Client: The target is the Bacillota ribonuclease YqcG, possibly just one domain: MFKGTEGVSKPKPYSKNRPSYRKGQVDEVWENAKDTLTGKVYDPTGKEITWDKTKPRNGQWDMGHIPGEKYSEIHELYMDGTITKKEFLEWYKNSKNYRPELPSTNRGHKYE

The starting nanobody, numbered sequentially, is: EVQLVESGGGLVQPGGSLRLSCVGSGRSVFLLPMGWYRQAPGQEPEFLARIRYLGETSYADSVKGRFTISRDLAKSTVYLQMDYLKPEDTAVYYCNAQRGRRSEQAWGQGTQVTVSS

Consultant: Every structure and effect on binding discussed here comes from computation, not from measurement.

Client: What happens with Arg27 to Phe and Leu31 to Arg, in the binder's CDR1?

Consultant: Predicted affinity decreases. Position 27 makes no stable contact either way. Leu31 rests against target Ile74 and Trp91. Arg31 keeps Ile74, reaches Leu77, hydrogen-bonds to Gly68's backbone and forms a salt bridge with Glu69, but leaves Trp91. Binder Tyr53 gains target Ile83, while binder Leu32 and Leu54 lose Leu77 and Lys86, respectively. The new polar bonds may not repay the lost nonpolar contact, though either swap could be responsible.

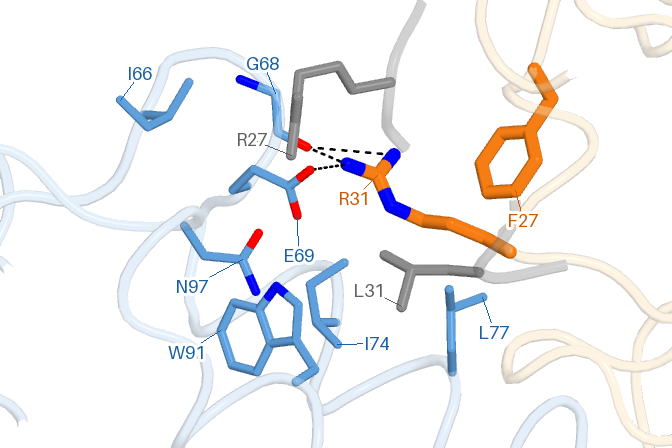
Leu31 to Arg and Arg27 to Phe near target Gly68, Glu69, Ile74 and Trp91, with old side chains gray, new ones orange and target residues blue. Each close-up shows one of several predicted models, with close polar atoms joined by dashes; some don't hold up in repeat predictions, and the text doesn't count them.

Client: What about Arg52 to Met with Leu54 to Lys, in CDR2?

Consultant: This mutant is strongly disfavored by the calculation and has no reliable docking arrangement. In the incumbent, our best design so far, Arg52 hydrogen-bonds to target Thr82's backbone and pairs with Glu87. Methionine's side chain can replace neither bond. Leu54 lies against target Lys86, Glu87 and Glu90, where lysine would meet both charge signs. The two effects cannot be separated.

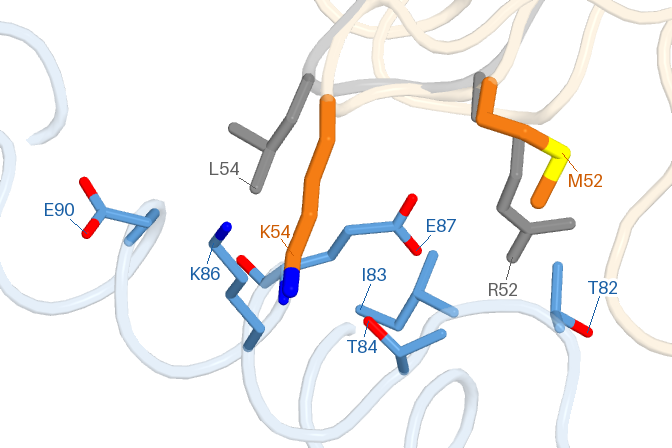
Arg52 to Met and Leu54 to Lys, overlaid on the earlier pose near target Thr82, Lys86, Glu87 and Glu90.

Client: And Tyr53 to Gly, with Arg99 to Pro in CDR3?

Consultant: Predicted binding is sharply reduced, and the placement becomes uncertain. Glycine removes the ring that covers target Glu87 and Trp91. Arg99 only grazes target Leu77 and Thr82, but proline could distort its loop, so both swaps are suspects.

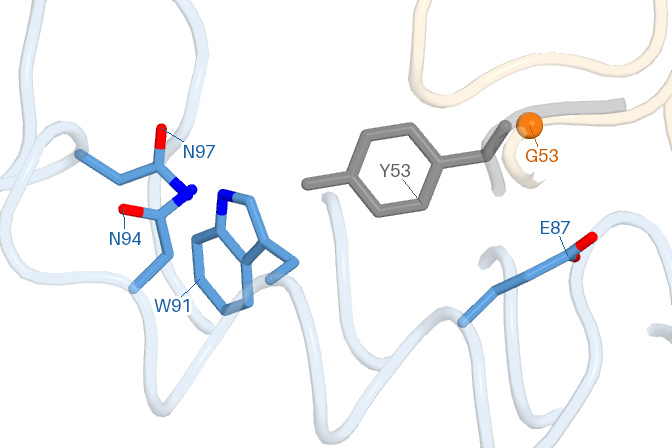
Tyr53 to Gly beside target Glu87 and Trp91.

Client: How does Pro33 to Ser with Leu54 to Lys fare?

Consultant: It ranks far lower, without a trustworthy pose. Pro33, in CDR1, just brushes target Thr82, but serine would loosen the backbone there. Lysine again replaces the leucine lying along target Lys86, Glu87 and Glu90, and again its own effect is unresolved.

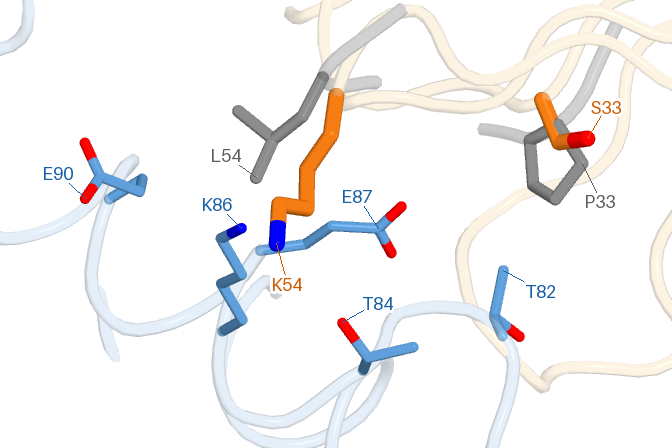
Pro33 to Ser and Leu54 to Lys, overlaid on the earlier pose near target Thr82, Glu87 and Glu90.

Client: Suppose we combine Pro33 to Met and Gly100 to Pro?

Consultant: Predicted affinity decreases steeply, and no dependable complex emerges. Gly100, in CDR3, makes a backbone hydrogen bond to target Thr82. Proline lacks an amide hydrogen and restricts the backbone, so it could break that bond, while methionine removes Pro33's constraint near the same threonine.

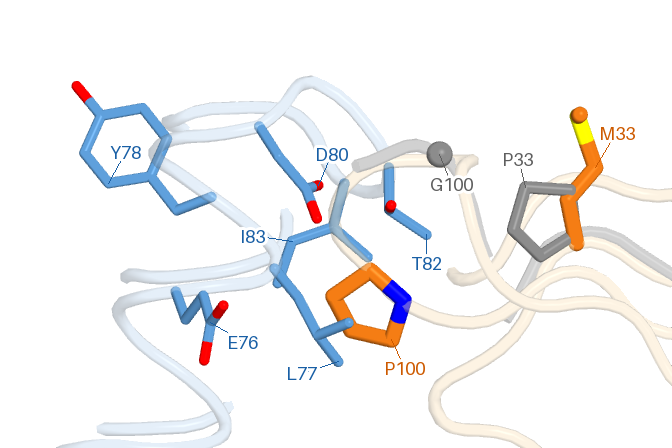
Pro33 to Met and Gly100 to Pro, overlaid on the earlier pose near target Asp80 and Thr82.

Client: What does Pro33 to Leu do alone?

Consultant: The calculation heavily disfavors it and cannot place the binder with confidence. So changing this position is damaging by itself. The faint contact with target Thr82 hardly explains that; I infer that proline helps shape CDR1.

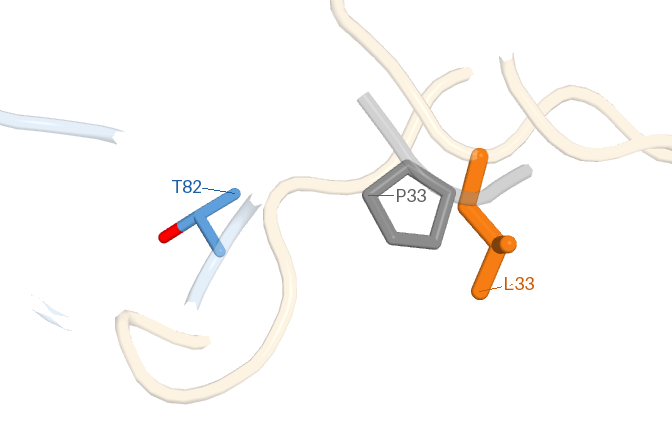
Pro33 to Leu beside target Thr82.

Client: And Tyr53 to Arg by itself?

Consultant: Predicted binding is greatly reduced, with the pose in doubt. Arginine could in principle pair with target Glu87, but the tyrosine's rigid, flat ring probably fits against Glu87 and Trp91 in a way a flexible charged chain cannot.

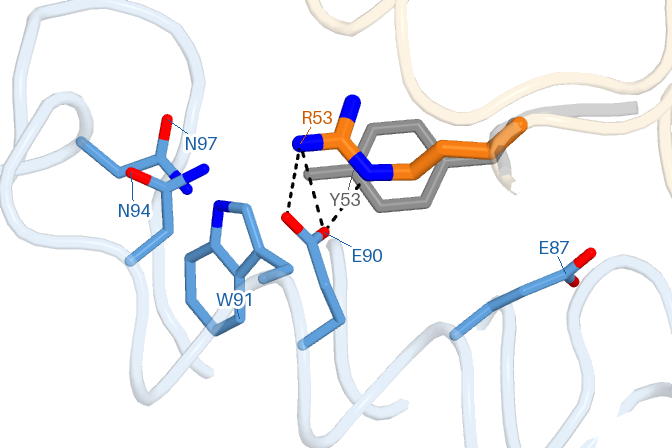
Tyr53 to Arg near target Glu87, Glu90 and Trp91.

Client: What about Leu31 to Phe with Arg102 to Ser?

Consultant: Predicted binding is improved, and this mutant becomes the incumbent. Phe31 retains target Ile74 and Trp91 and adds Glu69 and Leu77, although binder Leu32 loses Leu77. The larger ring plausibly fills this mostly hydrophobic patch better. Position 102, in CDR3, has no lasting contact before or after, so Phe31 is the likelier contributor, though it is not isolated.

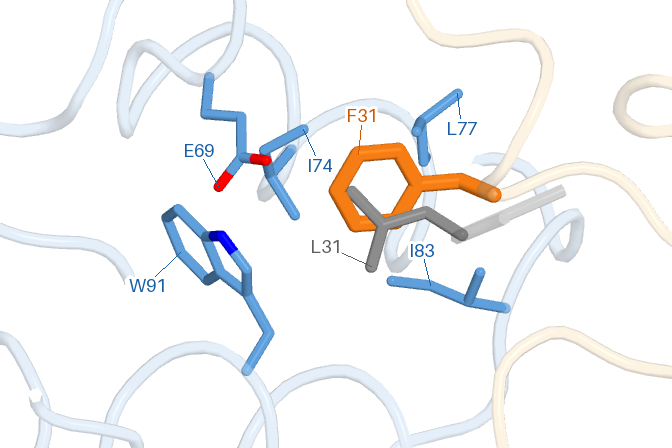
Leu31 to Phe among target Glu69, Ile74, Leu77 and Trp91.

Client: How about Phe30 to Trp and Leu54 to Tyr?

Consultant: That pair ranks much lower. Phe30 skims target Glu69, while Trp30 holds no stable contact. Tyr54 hydrogen-bonds to the backbone of target Glu90 and Trp91 and still leans on Glu90, but gives up leucine's contacts with Lys86 and Glu87. The bulkier rings may fit poorly despite the added bonds.

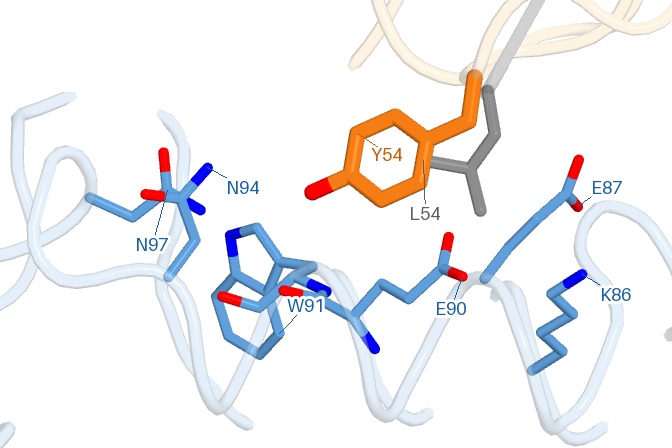
Leu54 to Tyr near target Lys86, Glu87, Glu90 and Trp91.

Client: What does Gly100 to Arg do?

Consultant: Predicted affinity decreases. The backbone bond to target Thr82 survives, and binder Leu32 regains target Leu77, but the arginine side chain finds no partner. Binder Glu104 also comes close to target Asp80. That repulsion, or the loss of glycine's flexibility, may explain the cost.

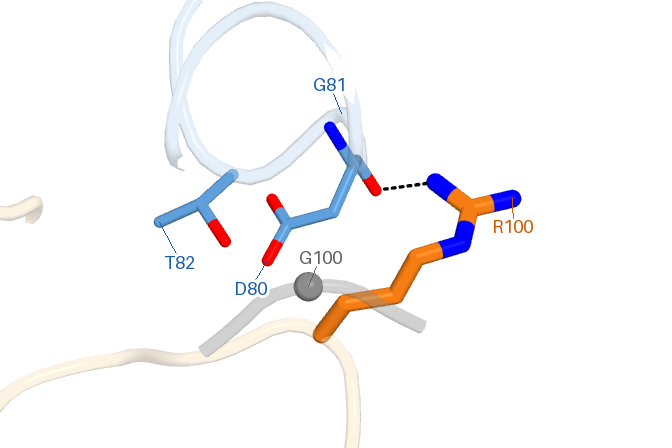
Gly100 to Arg near target Asp80, Gly81 and Thr82.

Client: And Phe31 to Arg together with Arg99 to Tyr?

Consultant: The calculation strongly disfavors them and yields no credible pose. Phe31's ring against target Glu69, Ile74, Leu77 and Trp91 is gone, and so is Arg99, which in this incumbent rests on Leu77. Both Arg31 mutants are consistent with a hydrophobic preference there, but each carries a second swap.

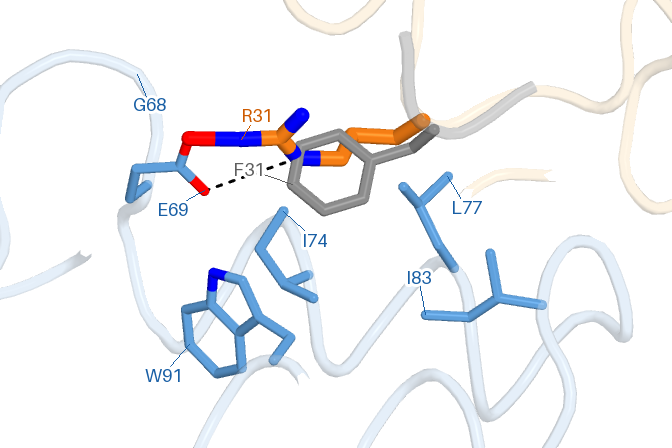
Phe31 to Arg among target Glu69, Ile74, Leu77 and Trp91.

Client: What happens with Pro33 to Ala?

Consultant: Predicted binding is severely reduced. Pro33 now sits against target Thr82, and alanine loses that contact. Binder Phe31 picks up target Ile83 and binder Arg99 picks up Thr82, without compensating. Since both alanine and the larger leucine are costly, proline's ring and backbone restraint probably matter more than size.

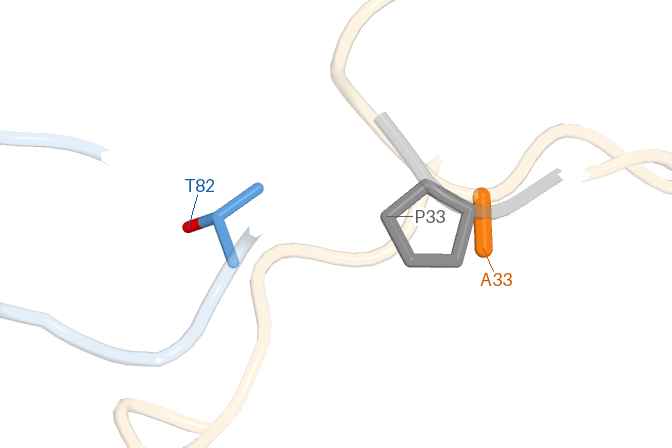
Pro33 to Ala beside target Thr82.

Client: And Pro33 to Ile with Tyr53 to Phe?

Consultant: This mutant ranks far lower, and its docking is unreliable. Phenylalanine keeps a ring that could cover target Glu87 and Trp91, dropping only the hydroxyl. Losing the proline next to target Thr82 could account for everything, so the hydroxyl's value stays unknown.

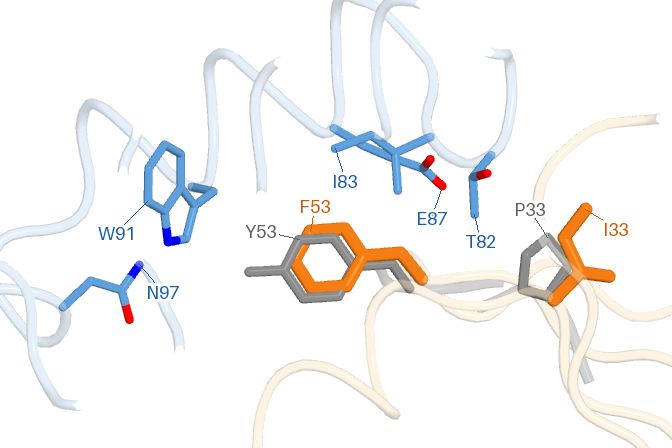
Pro33 to Ile and Tyr53 to Phe near target Thr82, Glu87 and Trp91.

Client: What about Phe30 to Arg?

Consultant: Predicted affinity increases, making this the incumbent. Where phenylalanine only skims target Glu69, Arg30 forms a salt bridge with it and hydrogen-bonds to target Asn97. A long, positive side chain appears to suit these polar loop residues, and binder Phe31 remains available for the hydrophobic patch next door.

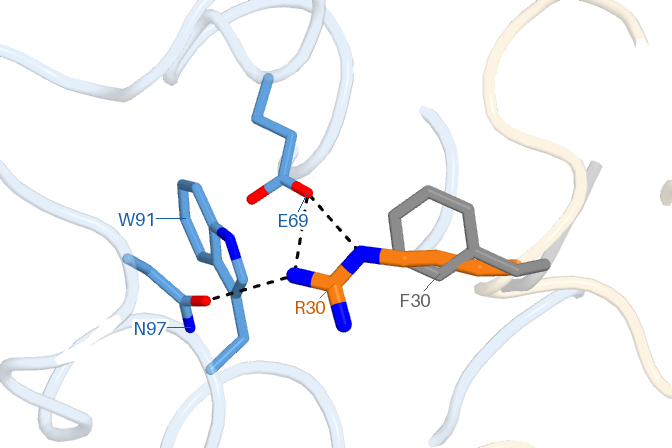
Phe30 to Arg near target Glu69, Trp91 and Asn97.

Client: How do Arg99 to Gly and Gly100 to Pro fare?

Consultant: They are disfavored by the calculation. Arg99 lightly touches target Leu77, Asp80 and Thr82; glycine only grazes Thr82. Pro100 lies against Asp80 and Thr82 but loses the backbone hydrogen bond to Thr82. Binder Arg101 also loses its backbone bond to target Asp80 and its contact with Gly81. Together, the swaps seem to disturb how CDR3's backbone meets the target.

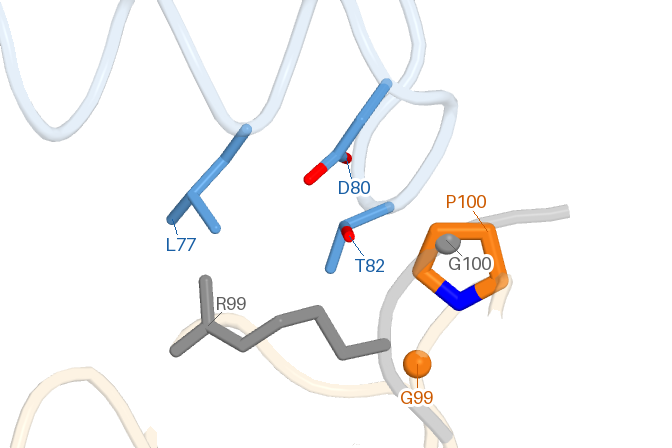
Arg99 to Gly and Gly100 to Pro near target Leu77, Asp80 and Thr82.

Client: And Ser28 to Leu with Val29 to Leu, in CDR1?

Consultant: The mutant ranks higher and becomes the incumbent. Ser28 scarcely reaches target Leu77, whereas Leu28 nestles against it. Position 29 stays without a stable contact. Binder Arg99 also settles on Leu77 and forms a salt bridge with target Asp80. Fuller burial of Leu77 is a plausible reason, though neither swap is isolated.

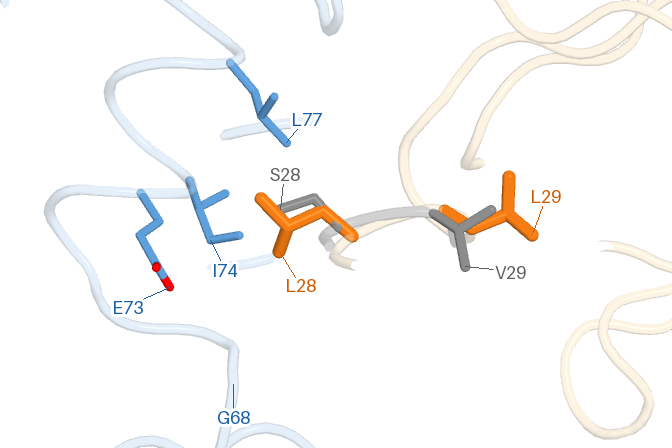
Ser28 to Leu and Val29 to Leu near target Glu73, Ile74 and Leu77.

Client: Which design is best overall?

Consultant: That one, carrying Ser28 to Leu, Val29 to Leu, Phe30 to Arg, Leu31 to Phe and Arg102 to Ser. Its predicted binding is greatly improved over the start, and its interface is modelled with confidence.

Its sequence is: EVQLVESGGGLVQPGGSLRLSCVGSGRLLRFLPMGWYRQAPGQEPEFLARIRYLGETSYADSVKGRFTISRDLAKSTVYLQMDYLKPEDTAVYYCNAQRGRSSEQAWGQGTQVTVSS

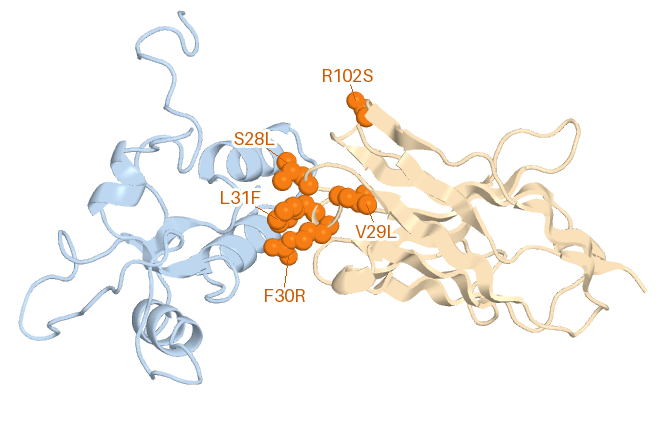
The final complex, with the target pale blue, the binder pale orange and side chains that differ from the start as orange spheres.

Client: So what does this target want from a binder?

Consultant: The predictions favor hydrophobic cover for target Ile74, Leu77 and Trp91, supplied by binder Leu28, Phe31 and the ring of Tyr53, with Leu54 along target Glu87 and Glu90. Around that patch they favor positive side chains that reach acidic partners: binder Arg30 to target Glu69, Arg52 to Glu87, Arg99 to Asp80 and, in the final model, Arg27 to Glu73.

They also favor keeping Pro33 against target Thr82, and a flexible Gly100 so that the backbone at binder positions 100 and 101 can bond to target Thr82 and Asp80. Avoid replacing Pro33, putting arginine at 53 or 100, or bringing negative charge near target Asp80. Arginine at 31, lysine or tyrosine at 54 and proline at 100 also look unfavorable, though each appears only alongside another swap.